# Antibody variants against an archaeal DUF3227 domain-containing protein

Target, a DUF3227 domain-containing protein: MLNEGKRTELLYFLREIVLESGVSDKLAEPFMASLVAKGARESVETAMEFLDSKIEEGFISSETRGPIEKKMRRFTKMR

Starting antibody Fv, numbered sequentially along each chain: VH: QVQLQQSGPRLVRPSQTLSLTCAISGDSVSSDGYIWSWIRQSPSRGLEWLGRTIFLKSWTNDYAVSVKSRITVNPDTSRNQFTLQLNSVTPEDTALYYCARRGFFEPDDVIWGQGTLVTVSS VL: QSALTQPASVSGSPGQSITISCTGTSSDVGRLLFVSWYQQHPDKAPKVLLYEVSKRASGVSSRFSGSKSGNTASLTISGLQAEDQADYHCSSIVGNSSLVFGGGTKLTVL

Predicted starting complex, target first:
């Protein structure tokens, strides 16, 4: 389970990836919040299913999948 | 609040093009974070998603495989509406047609048009 | 034919609980990514009840609950009431950004 400090740090790292993919500030925040909450409270696998659904809907590029998964796994292992 | 008002013909002959319009009031069709869709309903096939358009930096479209060769969904920002064109219709295209807006991250934020029953018949 | 299979009809008496299933029929559909459930009364557009498998839309009673196991999602209505008589539709994302609906289930309250 991530503590609040690590959750905030993860959100900062993810923000750069998401905004560089062309997602607007307005949409980036709810996306990242949902992604991190699923990873922290359910599993990285659930978070990646959420990301995959948004890629399939055309919201975010599939190129973000690898970098996002890497950050999610790194921070969820660090307790 | 936001409303979707549909218009278009109720009878279309086979082989012709079905054209429907969905006019938006209370918000812009180009607002971030919304998916603009066409869905139809018939007794034989139930609800059937046909396609959608969304604005992210530019307009992008996606369509159901079953109709992809015949369908176009077009946004019209100047008239604040989006349209459906379905070419080469057959009686199997007879259905109640709905336009809908769905929140991209709020899947429960769904607004439906009033529905347009379209009959394809000679 | 629908890629999501629902029973054509279910029935129950006031106060009972009922469950409506929604099953994917292929490898693409069997993933059931972020299932939604809609309620539709006669001559009205569908209304979202549940989204993301189990989250209730605003104003929806806690009598409505959802779950997913494998390639089957379930809608459960507890404390059945007369106004629950309606058609119920599931939906999911399948393949590359395609959406699908189940065939629909008519719920009769006896």
């Amino acid at each position: 389970m991530l503590n609040e400090g690590k959750r905030t740090e993860l959100l900062y790292f993810l923000r750069e990836i998401v905004l560089e993919s062309g997602v607007s500030d307005k949409l980036a925040e709810p996306f990242m919040a949902s992604l991190v909450a699923k990873g922290a409270r359910e599993s990285v696998e659930t978070a990646m299913e959420f990301l995959d659904s948004k890629i399939e809907e055309g919201f975010i590029s599939s190129e973000t999948r690898g970098p996002i998964e890497k950050k999610m796994r790194r921070f969820t292992k660090m307790r | 609040q936001v409303q979707l008002q549909q218009s278009g013909p109720r009878l279309v002959r086979p082989s012709q093009t079905l054209s429907l319009t969905c006019a938006i009031s209370g918000d812009s069709v180009s607002s971030d974070g919304y998916i603009w869709s066409w869905i139809r309903q018939s007794p034989s096939r139930g609800l059937e998603w046909l396609g959608r358009t969304i604005f992210l930096k530019s307009w992008t479209n996606d369509y159901a495989v079953s109709v992809k060769s015949r369908i176009t969904v077009n946004p019209d920002t100047s008239r604040n509406q989006f349209t459906l064109q379905l070419n080469s219709v057959t009686p199997e295209d007879t259905a109640l047609y709905y336009c809908a807006r769905r929140g991209f991250f709020e899947p429960d934020d769904v607004i439906w048009g009033q529905g347009t029953l379209v009959t394809v018949s000679s | 034919q629908s890629a999501l299979t629902q029973p054509a009809s279910v029935s129950g008496s006031p106060g009972q609980s009922i469950t409506i299933s929604c099953t994917g029929t292929s490898s693409d559909v069997g993933r059931l990514l972020f299932v939604s459930w809609y309620q539709q009364h006669p001559d009205k557009a569908p209304k979202v009840l549940l989204y993301e498998v189990s989250k209730r839309a605003s104003g929806v009673s806690s009598r409505f609950s959802g779950s997913k196991s494998g390639n089957t999602a379930s809608l459960t209505i507890s404390g059945l009431q007369a106004e629950d008589q309606a058609d119920y539709h599931c939906s999911s994302i399948v393949g590359n950004s395609s959406l699908v609906f189940g065939g629909g289930t008519k719920l009769t309250v006896l």

All structures and binding outcomes here were computed rather than measured.

1. The heavy I35N + R52T variant's predicted affinity decreased relative to the starting antibody, which remained the template (the best design so far). Ile35 in CDR-H1 had made no steady contact, and Arg52 in CDR-H2 had only grazed target Glu57. The variant could not be placed reliably on the target, and neither replacement could be blamed alone.

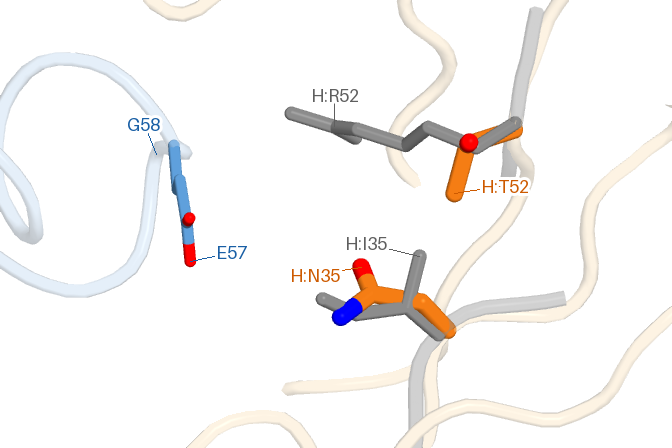
Heavy I35N + R52T laid onto the template's pose near target Glu57 and Gly58, with old side chains gray, new ones orange and target residues blue. Dashes in these pictures mark polar contacts in a single prediction; a bond that most other predictions lack is treated as absent in the text.

2. In the light S97R variant, the binder's modelled hold on the target was essentially unchanged. Ser97 in CDR-L3 had rested against target Glu57. Arginine kept that contact, reached target Glu56 and hydrogen-bonded to its backbone, but these additions brought no clear benefit, and serine stayed.

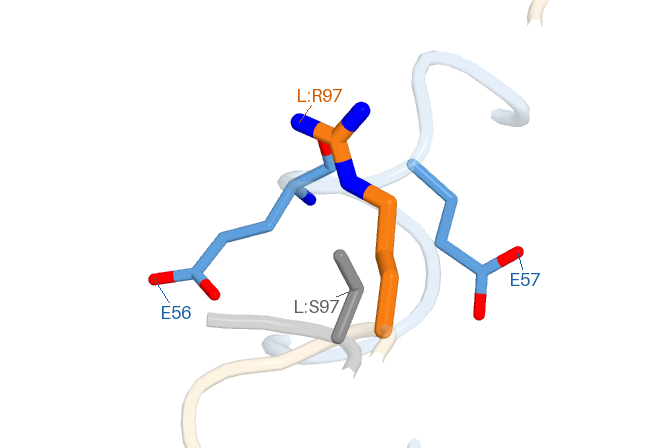
Light S97R beside target Glu56 and Glu57, with the template laid onto the new pose.

3. With heavy F105I + light F34V present, predicted binding was enhanced, and this design became the template. Heavy Phe105 in CDR-H3 had touched target Leu27, Pro30, Phe31, Phe50, Lys54 and Phe59, a largely hydrophobic patch. The smaller isoleucine kept Pro30, Phe31 and Phe59. In CDR-L1, light Phe34 had lain against target Lys38, Glu49 and Phe50, whereas valine met Ser53. Less bulk may have let the antibody settle differently, though this design did not separate the two replacements.

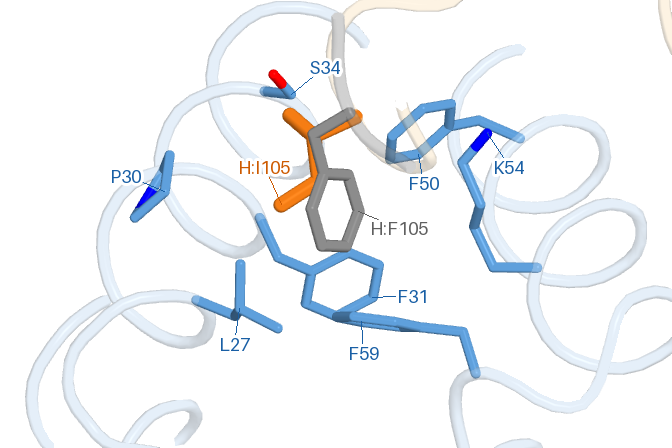
Heavy F105I among target Leu27, Pro30, Phe31, Phe50, Lys54 and Phe59.

4. Light G95S + S97P was predicted to leave the binder about as able to bind as before, and was not kept. Either residue at light 95 only brushed target Glu56. Proline lost the hydrogen bond that Ser97 made to the Glu56 backbone in this template, suggesting that the bond contributed little.

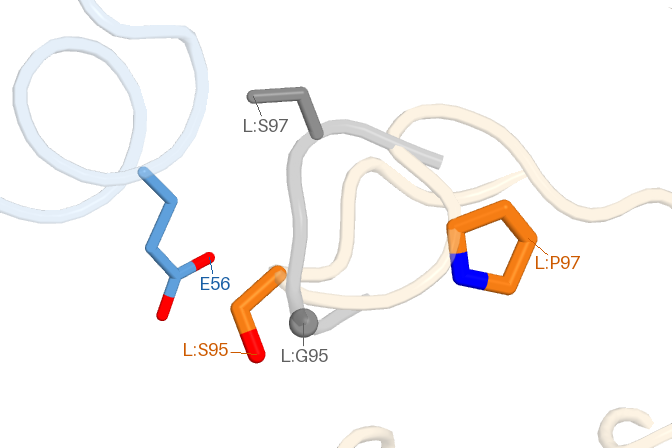
Light G95S + S97P near target Glu56, with the template laid onto the new pose.

5. Computed binding with heavy D32E improved, and the replacement joined the template. Both aspartate and glutamate at this CDR-H1 position hydrogen-bonded to target Ser24 and leaned on Leu27, so the contacts did not explain the gain. Glutamate's extra methylene may have allowed a more relaxed geometry.

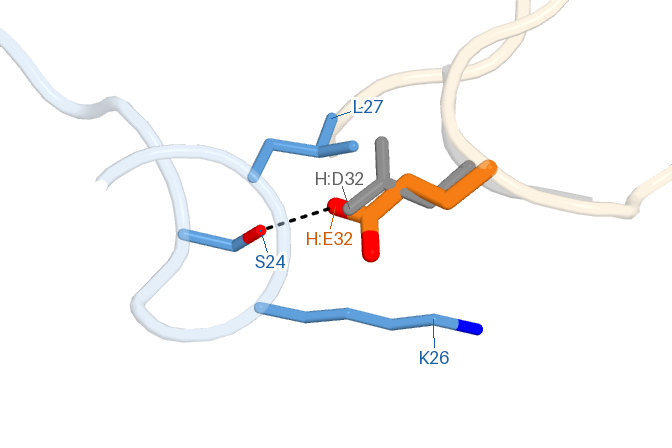
Heavy D32E with target Ser24, Lys26 and Leu27.

6. Introducing heavy I105F decreased the binder's predicted affinity, so isoleucine stayed. The restored ring extended beyond target Pro30 and Phe31 to Leu27, Phe50, Lys54 and Phe59. Heavy Glu32 also gained contact with target Lys26, and heavy Phe104 with target Lys54. More contact did not mean a better fit, perhaps because the adjacent rings at heavy 104 and 105 were awkward to accommodate together.

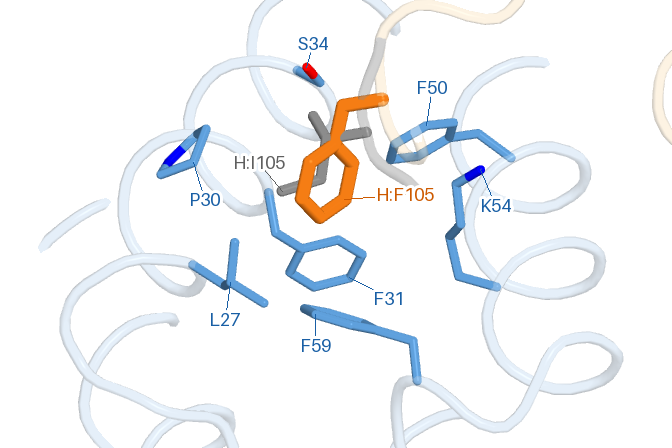
Heavy I105F among target Leu27, Pro30, Phe31, Phe50, Lys54 and Phe59.

7. The heavy R52N variant's computed affinity fell sharply, and the template stood. Arg52 had donated a hydrogen bond to the backbone of target Glu57, while the shorter, neutral asparagine found no lasting contact. Light Ile93 also lost touch with target Glu56, and heavy Arg102 no longer sat near target Lys54. Arginine's reach probably helped position the wider interface.

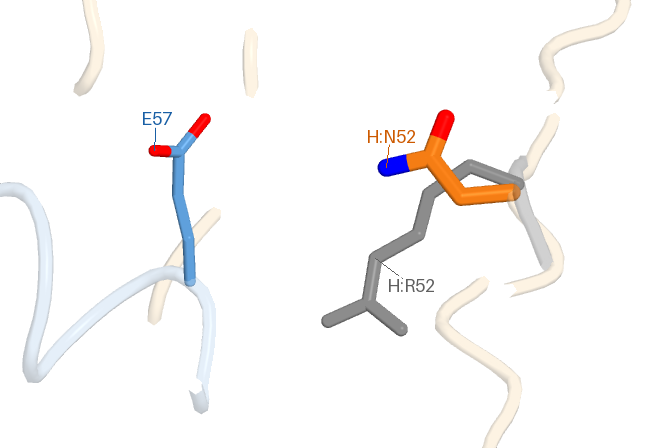
Heavy R52N near target Glu57.

8. In the heavy R52D variant, the predicted hold on the target was far weaker, and arginine again stayed. No dependable pose emerged, so new contacts could not be read. Aspartate's short side chain cannot donate arginine's hydrogen bond, and its negative charge would plausibly be unwelcome near target Glu57.

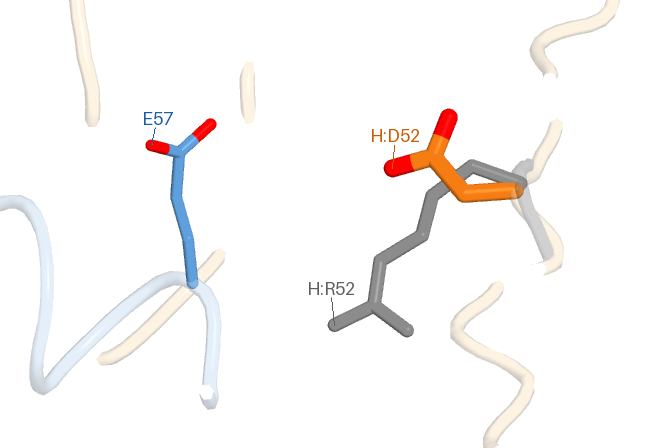
Heavy R52D laid onto the template's pose near target Glu57.

9. In the presence of light E52Y, modelled binding appeared unaffected, and the template was retained. Glu52 in CDR-L2 had formed a salt bridge with target Lys38. Tyrosine instead lay against Lys38 and Phe50 and hydrogen-bonded to target Lys54. Among other shifts, heavy Phe104 met target Lys54 and heavy Glu32 left target Leu27. The gains and losses may have cancelled.

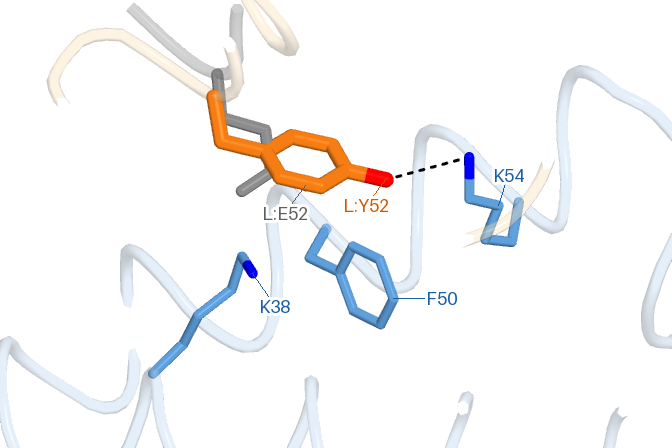
Light E52Y with target Lys38, Phe50 and Lys54.

10. Light S98T was expected to leave the antibody about equally able to bind, and was not carried forward. Neither serine nor threonine at this CDR-L3 position engaged the target consistently, so the added methyl group presumably had little to act on.

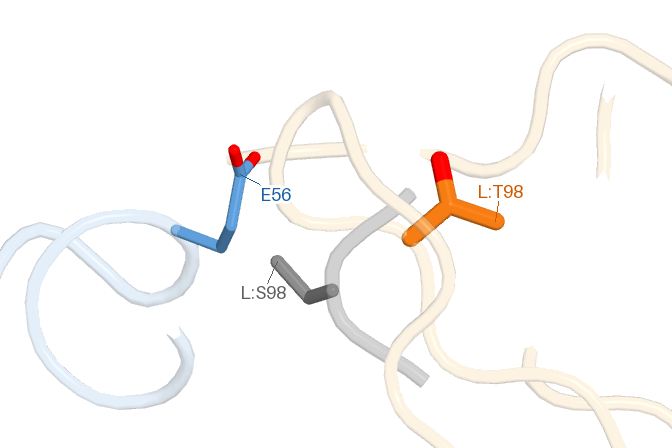
Light S98T shown with target Glu56.

11. Predicted binding with heavy R102Q + light K55R worsened greatly, and both were dropped. Heavy Arg102 in CDR-H3 had formed a salt bridge with target Glu57 despite lying near the positive Lys54; glutamine held no steady contact. In CDR-L2, light Arg55 kept lysine's salt bridge to target Glu42 and stayed near the like-charged Lys38, now packing against it. Light Ile93 lost target Ser53 and Glu56. The missing Glu57 salt bridge was a plausible cause, but neither replacement was tested alone.

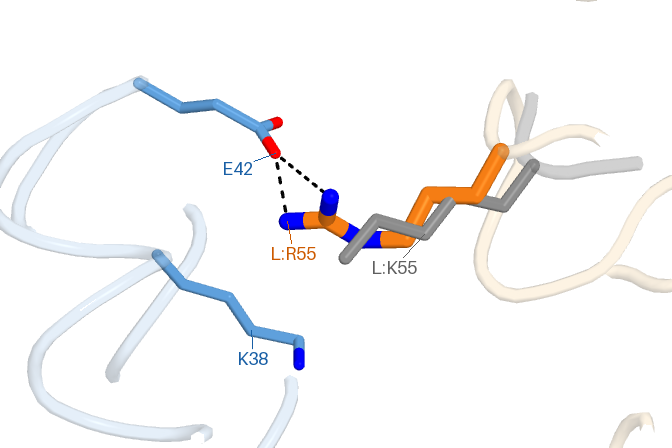
Light K55R with target Lys38 and Glu42.

12. Introducing heavy I35T + F104Y left computed affinity about the same and the template unchanged. Thr35 gave up a marginal contact with target Glu57. Tyr104, like phenylalanine, hydrogen-bonded through its backbone to target Lys54 and rested on Glu57 and Phe59. Elsewhere, new hydrogen bonds to target Lys54 and Ser34 may have offset lost packing against Pro30 and Phe59.

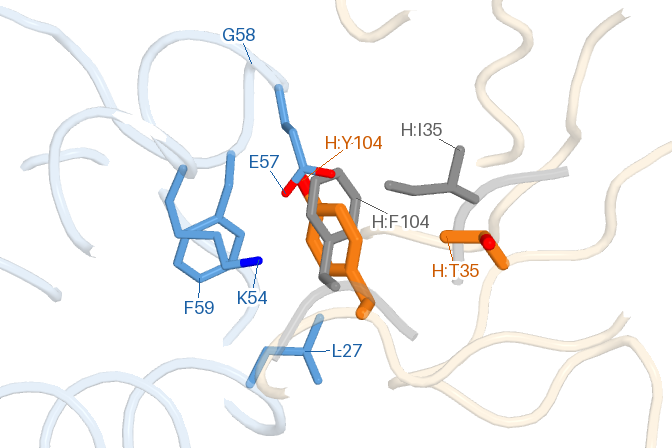
Heavy I35T + F104Y with target Leu27, Lys54, Glu57, Gly58 and Phe59.

13. The heavy F104L + I105F variant's predicted affinity increased, making it the template. Leu104 kept the backbone hydrogen bond to target Lys54 and the contact with Phe59, but no longer touched Glu57. Phe105 covered target Pro30, Phe31, Phe50, Lys54 and Phe59, while heavy Glu32 traded its bond to target Ser24 for contact with Lys26. Only Leu104 distinguished this design from design 6, suggesting that a smaller neighbor let the ring at 105 use the hydrophobic patch to better effect.

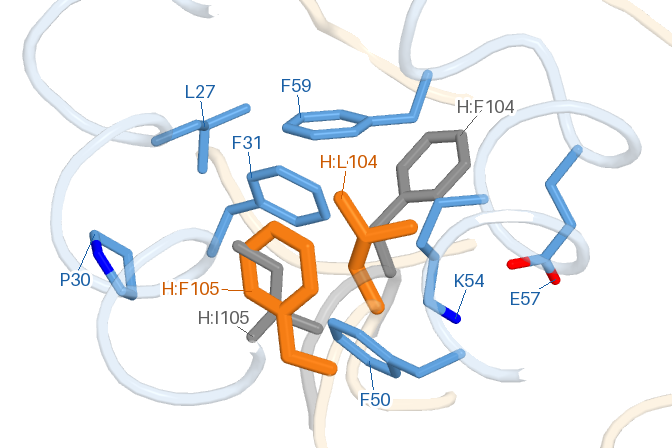
Heavy F104L + I105F with target Pro30, Phe31, Phe50, Lys54, Glu57 and Phe59.

14. In the heavy L104G variant, the modelled hold on the target was much weaker, so leucine stayed. Glycine preserved the backbone hydrogen bond to target Lys54 but had no side chain to set against Phe59. Heavy Ile35 and Ile54 met that ring instead, and light Lys55 lost its salt bridge to target Glu42. Lost hydrophobic bulk and a floppier loop could both have contributed.

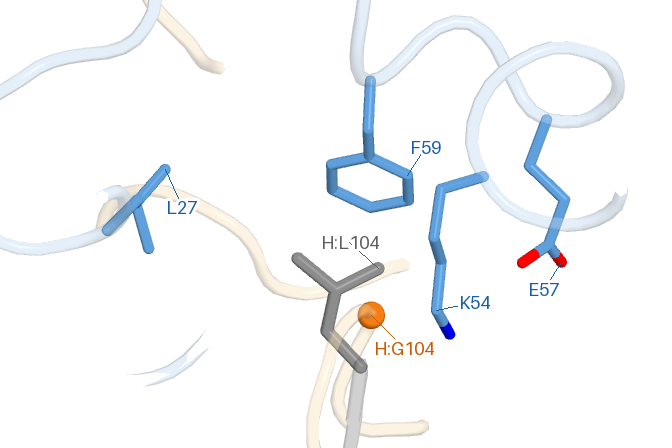
Heavy L104G with target Leu27, Lys54, Glu57 and Phe59.

15. With light L33P present, predicted binding was greatly diminished, and the template stood. Leu33 in CDR-L1 had nestled against target Asp52 and Ser53, whereas proline touched Glu49. Light Arg31 switched its salt bridge from target Asp52 to Glu56, and heavy Phe105 lost target Phe50. Proline's constrained backbone may have reshaped the loop and shifted the antibody on the target.

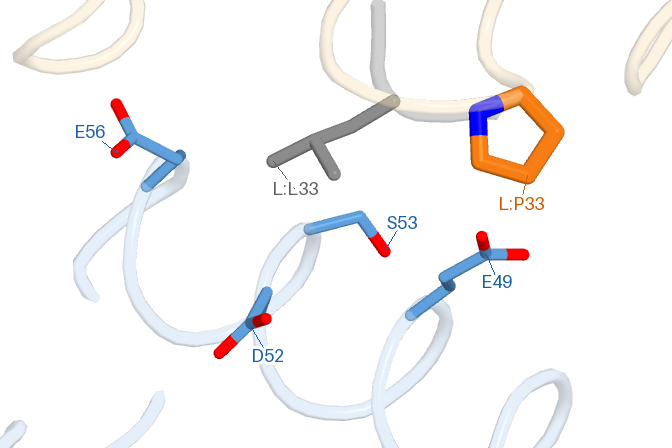
Light L33P with target Glu49, Asp52, Ser53 and Glu56.

The best design overall was design 13: VH: QVQLQQSGPRLVRPSQTLSLTCAISGDSVSSEGYIWSWIRQSPSRGLEWLGRTIFLKSWTNDYAVSVKSRITVNPDTSRNQFTLQLNSVTPEDTALYYCARRGLFEPDDVIWGQGTLVTVSS VL: QSALTQPASVSGSPGQSITISCTGTSSDVGRLLVVSWYQQHPDKAPKVLLYEVSKRASGVSSRFSGSKSGNTASLTISGLQAEDQADYHCSSIVGNSSLVFGGGTKLTVL

It differed from the start by heavy D32E + F104L and light F34V, with heavy 105 back at phenylalanine. Its predicted binding was far better than the starting antibody's, although confidence in the modelled interface was moderate.

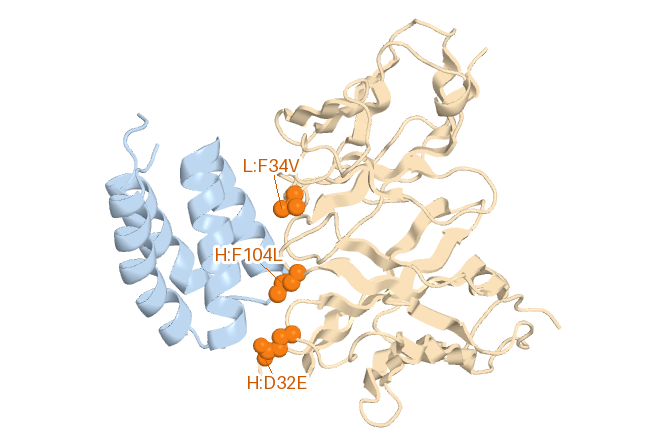
The final complex, with the target pale blue, the binder pale orange, and heavy D32E + F104L and light F34V as orange spheres.

The predictions favored a hydrophobic CDR-H3 pair of matched size: heavy Phe105 across target Pro30, Phe31, Phe50 and Phe59, with heavy Leu104 against Phe59. Around that pair, they favored a long hydrogen-bond donor, heavy Arg52, at the backbone of target Glu57, and probably a positive heavy Arg102 at its side chain. Glutamate was preferred to aspartate at heavy 32. On the light chain, the best design set the aliphatic Leu33 and Val34 against target Ser53, though valine was never tested alone, while light 52, 95, 97 and 98 tolerated the replacements tried. The predictions argued against short polar or acidic residues at heavy 52, glycine at heavy 104, phenylalanine at both heavy 104 and 105, and proline at light 33.